The starting design was a 73-residue, three-helix minibinder modelled against a phage head-tail adaptor from Staphylococcaceae. Every structure and binding outcome here is a computed prediction, with no measured affinity behind it.

The target sequence, which may be one domain of the protein: MAYHFNSRIEIIKEVEGDDDFLPGGGGTVDKTIAKPWADVRTIKGSEYADLGTTVNEYPIRFIIRYREGIENAHFVKYGKRKYNIKSVTNDNGRNQTLTIFAISKFM

The starting binder sequence: SDEEDIDWENPEVRQAYENLKREVREKRRENPDLSLEEIFEIIWEEERKYSDEPDDVMAAYKKILRRVARDLA

Structure prediction before any mutation:
Amino acid sequence: MAYHFNSRIEIIKEVEGDDDFLPGGGGTVDKTIAKPWADVRTIKGSEYADLGTTVNEYPIRFIIRYREGIENAHFVKYGKRKYNIKSVTNDNGRNQTLTIFAISKFM
Amino acid sequence: SDEEDIDWENPEVRQAYENLKREVREKRRENPDLSLEEIFEIIWEEERKYSDEPDDVMAAYKKILRRVARDLA
């Protein structure tokens, strides 16, 4: 199946914020790791059995050109949602594409 | 392949155009005092720094971004 890398995504990691003095607490801030172009594939409920997701989760796949440095601790921002990365797969081990499986909670 | 030829009727090109237009509009909201040329340069530097796409893809996206900036001027 051909890929269409035509949707912008942003891959970030959370780091501790320097602004502990702000009202509402410091918490974490997002540091940009990469902003690749991706083929975005939403996952229908009928496909969920192999992924182990629950009804409160919104699973998604992002397919990007191969790169190093993306880890399960990182997140993807796309479509005004922030997705927790659950796996990063080097497709067929060929260093051509990565498939990022990620999940966002409903809200 | 001819990197100067953008097929503006290609749906993938159109989708990239819409994505880049959204980015330009966001940067304009964040930076209301900047010109569209300045916005273009900020977005392009982020593209060079963070996207890590092949050179021919980068050249095509630069042409698409330039068209977006012209259309929004």
């Amino acid at each position: 199946m051909a890929y269409h890398f035509n949707s912008r995504i942003e891959i970030i990691k959370e780091v501790e914020g320097d602004d502990d003095f702000l009202p509402g607490g410091g918490g974490t801030v997002d540091k940009t790791i990469a902003k690749p172009w991706a083929d975005v594939r939403t996952i229908k409920g009928s496909e969920y059995a192999d992924l182990g997701t629950t009804v409160n989760e919104y699973p998604i796949r992002f397919i990007i050109r191969y790169r190093e440095g993306i880890e399960n601790a990182h997140f993807v921002k796309y479509g005004k949602r922030k997705y927790n990365i659950k796996s990063v797969t080097n497709d067929n081990g060929r260093n051509q594409t990565l498939t990022i499986f990620a999940i966002s909670k409903f809200m | 392949s001819d990197e100067e030829d953008i097929d503006w009727e290609n749906p993938e090109v159109r989708q990239a155009y819409e994505n880049l237009k959204r980015e330009v509009r966001e940067k304009r909201r964040e930076n209301p005092d900047l010109s569209l040329e300045e916005i273009f340069e900020i977005i392009w530097e982020e593209e060079r720094k963070y996207s890590d796409e092949p050179d021919d893809v980068m050249a095509a996206y630069k042409k698409i971004l330039r068209r977006v900036a012209r259309d929004l001027a």

The binder's first helix lay along the target's H4 to R8 stretch. Its second helix and the following loop met the target's T32 to W37 segment, along with R65 and R67. In the middle sat the target's W37, with binder residues A16, L20, E53 and Y61 among those packed around it. Nearby, the binder's E23 and E47 both formed salt bridges with the target's R8. Each round altered the working design, meaning the best one so far, and was compared with it.

The first round tried Q15K in helix 1. Of the starting design and this variant, the better predicted binder was the variant, by a wide margin. Q15 had hydrogen-bonded to the target's N6 and S7 and packed against N6. Lysine kept the packing and the S7 bond but gave up the bond to N6. Its long chain can lie along a surface while its tip reaches a polar partner, but these contacts do not explain so large a gain. K15 joined the working design.

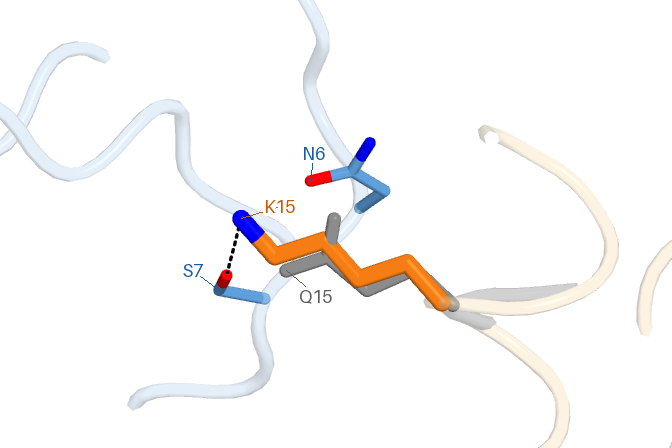
Q15K beside the target's N6 and S7, with the old side chain in gray, the new one in orange and target residues in blue. Here and below, any dashes link polar atoms that lie close in one sampled model; the description keeps to bonds found in a majority of the models.

Round two changed helix 2 with E47W, and what followed was a severe impairment of predicted binding. The glutamate had paired with the target's R8 and hydrogen-bonded to its W37. With tryptophan there, the binder could not be placed reliably. A bulky, neutral ring cannot replace an acid that serves both partners, which probably accounts for the loss. E47 stayed.

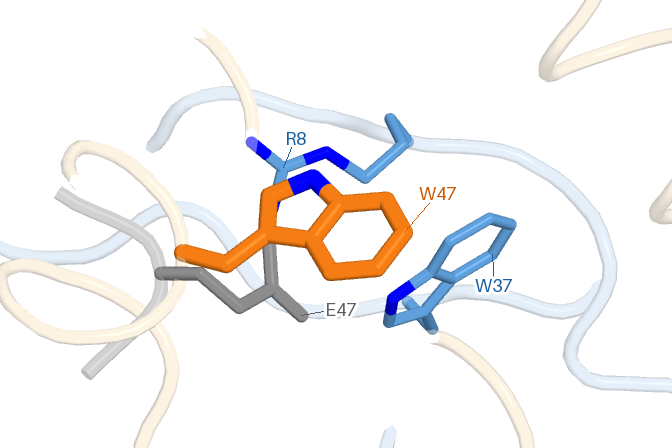
E47W with the target's R8 and W37.

E12K, in helix 1, seemed to diminish predicted affinity sharply. In the working design, E12 hydrogen-bonded to the target's H4 and N6 and packed against H4. Lysine kept both kinds of contact with H4 and lost the N6 bond. That looks modest for such a drop, so the charge reversal may have mattered too, on a target face already rich in basic residues. The change was dropped.

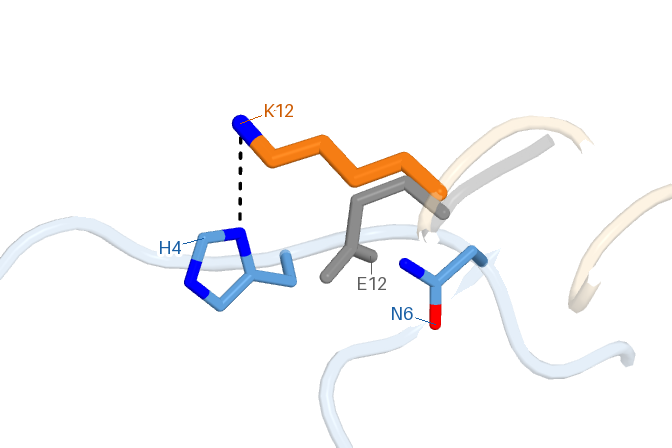
E12K with the target's H4 and N6.

Round four combined E47H with P54Y, in the loop after helix 2. Of the two designs, the working design was predicted to bind far better. The variant had no dependable docked position, where before E47 had engaged the target's R8 and W37, and P54 had rested against its R65. Histidine lacks the negative charge that suits arginine, and replacing a proline can loosen a loop. Either could have done the damage, and neither was kept.

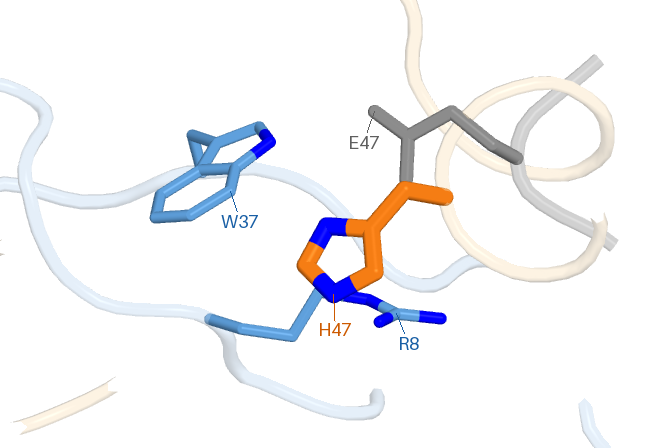
E47H with the target's R8 and W37.

The same loop was next changed by E53K, and modelled binding suffered badly. E53 had packed against the target's W37, hydrogen-bonded to its backbone and formed a salt bridge with R65. The lysine variant gave no trustworthy complex. A likely reason is that it brought a positive charge up to an arginine, turning attraction into repulsion. The working design kept E53.

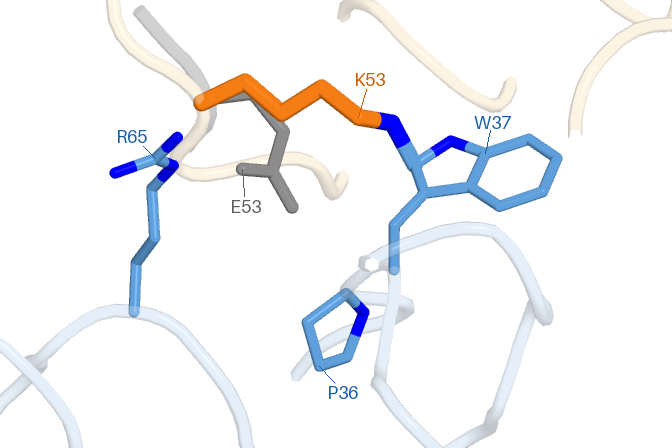
E53K with the target's P36, W37 and R65.

Y50H, in helix 2, appeared to cut predicted affinity steeply. The tyrosine had lain across the target's T32, I33, A34 and K35, while its backbone hydrogen-bonded to the backbone of K35. With histidine, the binder's placement became uncertain. The smaller, more polar ring was probably a poor cover for this patch, and the tyrosine remained.

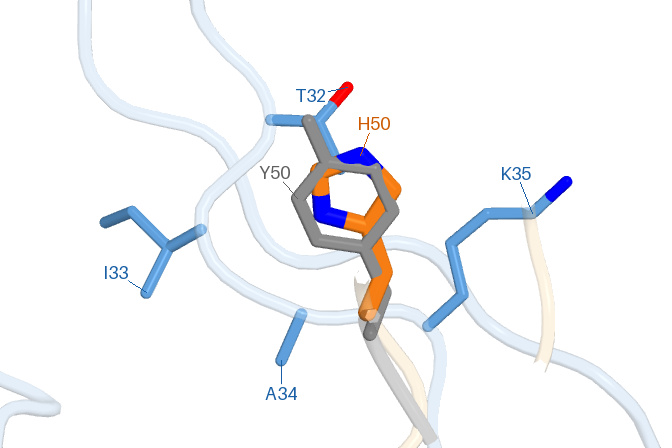
Y50H with the target's T32, I33, A34 and K35.

Round seven tried E23K in helix 1. Between that variant and the working design, the prediction strongly favored the working design. E23 had packed against the target's R8 and formed a salt bridge with it, and the lysine variant found no convincing way to sit. As at position 53, an acid facing an arginine had become a base, so repulsion is the natural inference. E23 stayed.

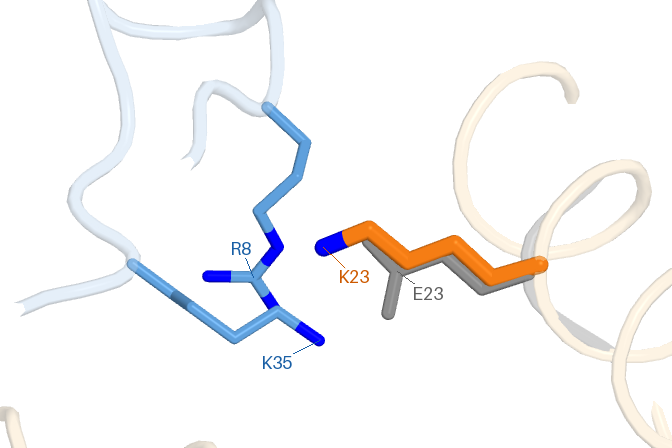
E23K with the target's R8 and K35, the variant laid onto the earlier design's pose.

Helix 1 was then changed by A16I, and the result was an enhancement of predicted binding. In the working design, the alanine only grazed the target's N6 and W37. Isoleucine packed against both, suggesting that its larger, branched hydrocarbon filled space the methyl group had left open. The binder's K15 lost its hydrogen bond to the target's S7, but the design still came out ahead, and I16 was carried forward.

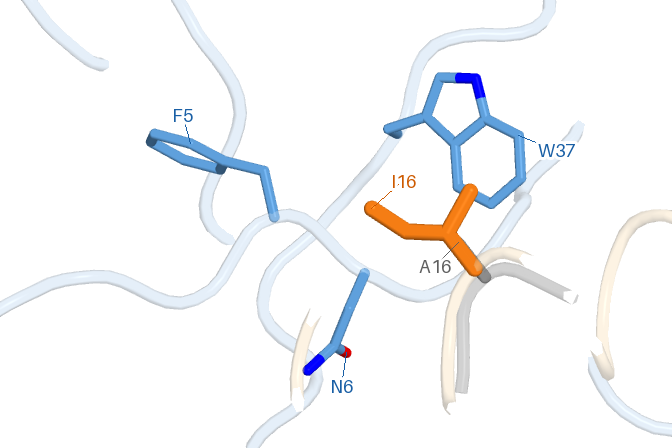
A16I with the target's F5, N6 and W37.

Round nine paired E12D with Y61L, in helix 3, and together they seemed to enhance predicted affinity. Aspartate kept the negative charge and the hydrogen bonds to the target's H4 and N6, and it packed against N6 as well as H4. Leucine still packed against the target's W37, though it gave up the tyrosine's hydrogen bond to the backbone of F5. The binder's K15 also regained its bond to S7. A shorter acid and a smaller nonpolar side chain may have allowed a snugger fit, but the credit cannot be divided between them. Both entered the working design.

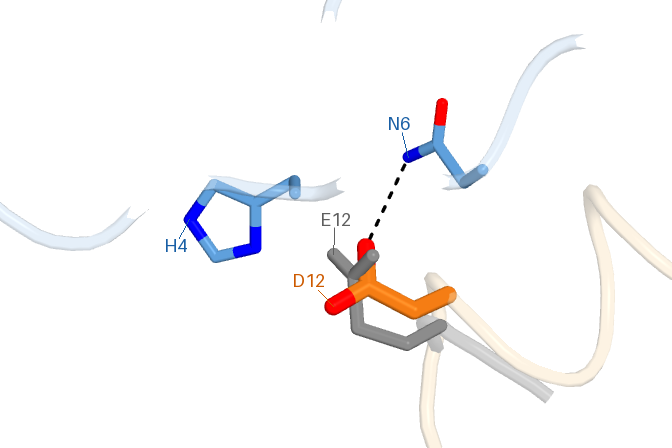
E12D with the target's H4 and N6.

Round ten brought N19A in helix 1 and D52G in the loop. Of the variant and the working design, neither was clearly the better predicted binder. Alanine still packed against the target's W37 but lost the asparagine's hydrogen bonds to the backbone of N6 and R8, and the bond from K15 to S7 disappeared too. Position 52 only brushed the target's R67 before and after. The lost bonds were apparently dispensable, unless the glycine offset their cost. Neither change was adopted.

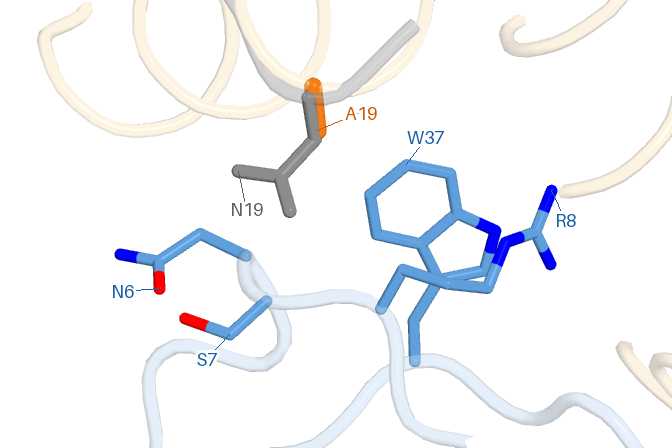
N19A with the target's N6, S7, R8 and W37.

The loop was next changed by E53V, with no net effect on computed binding. Valine made only glancing contact with the target's W37 and R65, giving up the glutamate's packing, hydrogen bond and salt bridge. Elsewhere in the loop, the binder's D52 gained a salt bridge with the target's R67, while S51 lost its backbone hydrogen bond to that residue. The new pairing may have compensated. Set beside E53K, this suggests that position 53 could spare its negative charge but could not take a positive one. E53 was retained.

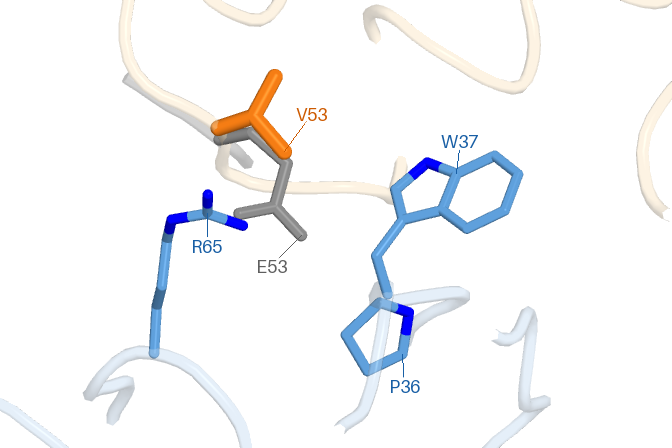
E53V with the target's P36, W37 and R65.

I16F and E47A, made together in round twelve, seemed to diminish predicted affinity greatly. I16 had packed against the target's N6 and W37, and E47 had bridged R8 and W37, but the double variant could not be docked with any certainty. Phenylalanine may have overfilled the space that suited isoleucine. Losing the acid at 47 would also fit the earlier results there, so the blame could not be assigned. Both changes were discarded.

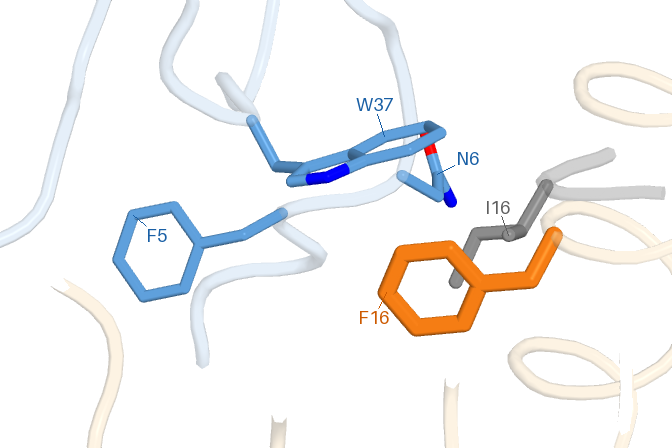
I16F with the target's F5, N6 and W37.

Round thirteen tried N19H. Comparing it with the working design, the prediction favored neither. Histidine lost the hydrogen bonds to the target backbone at N6 and R8, and instead packed against S7 and R8 while staying on W37. Added packing may have balanced the loss, or, as the alanine variant hinted, those bonds may have contributed little. N19 stayed.

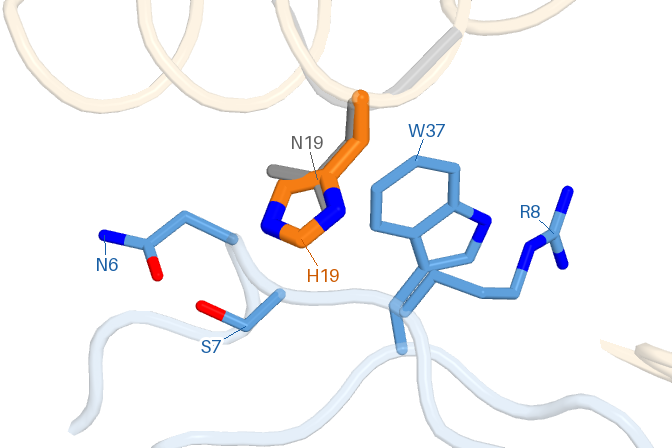
N19H with the target's N6, S7, R8 and W37.

Helix 2 was changed by Y50F, and predicted binding was essentially unmoved. By this point the tyrosine packed against the target's T32, A34 and K35. Phenylalanine covered those and I33, kept the backbone bond to K35 and added a hydrogen bond from its backbone to R67. Together with the histidine result, this suggests that the six-membered, hydrophobic ring mattered and the hydroxyl did not. With no gain, Y50 remained.

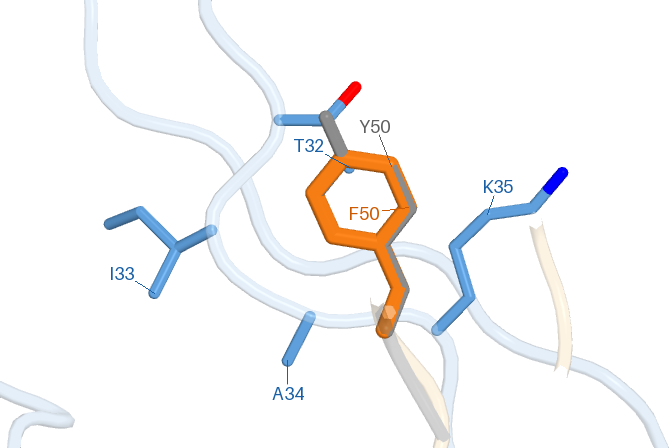
Y50F with the target's T32, I33, A34 and K35.

E23Q seemed to diminish predicted affinity, plainly but less drastically than E23K had. Glutamine is close to glutamate in shape but has no charge. It lost the salt bridge and made only faint contact with the target's R8 and W37. The binder's K15 and N19 also lost their hydrogen bonds to the target's N6 to R8 stretch. The acid therefore probably helped hold helix 1 in place, since even a neutral replacement carried a cost. E23 was kept.

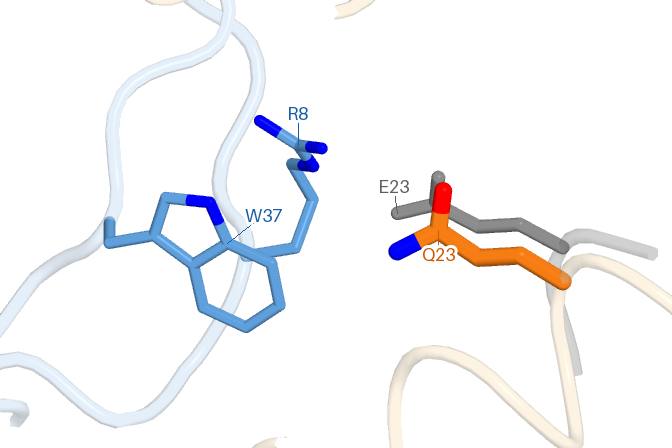
E23Q with the target's R8 and W37.

Round sixteen tried D52L in the loop. Of the two designs, neither was expected to bind appreciably better. The aspartate had hardly reached the target's R67, whereas leucine packed against it. Nonpolar side chains can lie along an arginine's stem, but here the extra contact brought no evident benefit, and D52 stayed.

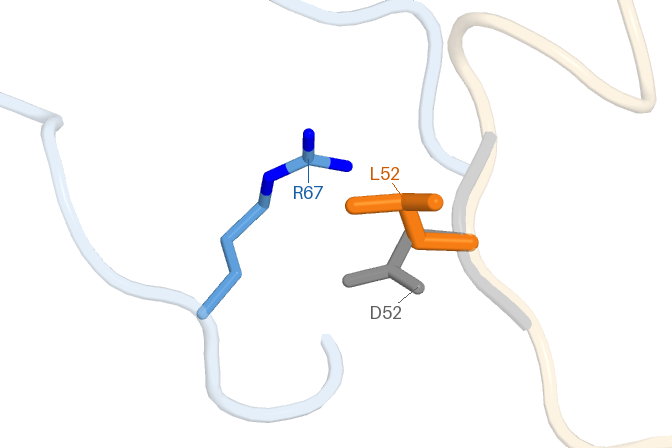
D52L with the target's R67.

The best design overall was the one from round nine, carrying E12D, Q15K, A16I and Y61L. It was predicted to bind far better than the start, with a confidently modelled interface.

Its sequence: SDEEDIDWENPDVRKIYENLKREVREKRRENPDLSLEEIFEIIWEEERKYSDEPDDVMAALKKILRRVARDLA

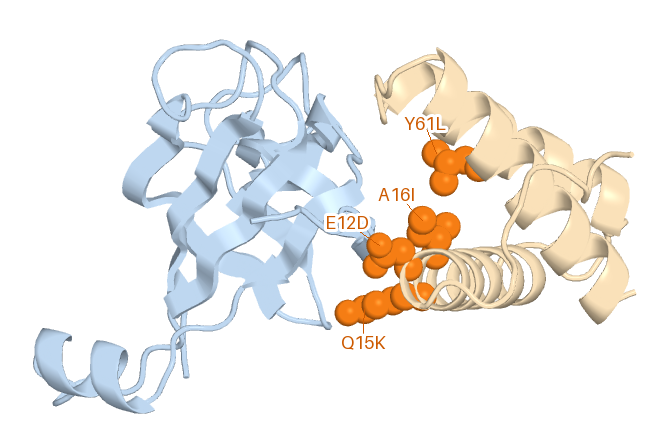
The whole final complex, with the target in pale blue, the binder in pale orange and the side chains that differ from the start as orange spheres.

For this target, the predictions favored acids at binder positions 23 and 47, both facing the target's R8. The case was clearest at 23, where even glutamine fell short, while every variant lacking E47 fared very badly. They also favored nonpolar packing around the target's W37, with isoleucine at 16 joining leucines at 20 and 61, although L20 was never varied. Position 50 called for tyrosine or phenylalanine, rather than histidine, across the target's T32 to K35 patch. Near the target's H4 to S7, the preferred arrangement was lysine at 15 and an acid at 12, with aspartate there favored only in company with L61.

Positions 19 and 52 looked tolerant, and 53 accepted valine as well as glutamate. The main things to avoid were lysine at 12, 23 or 53 and the loss of the acids around R8. Phenylalanine at 16 and tyrosine at 54 remained suspect but unresolved, because each was tried only alongside a change at 47.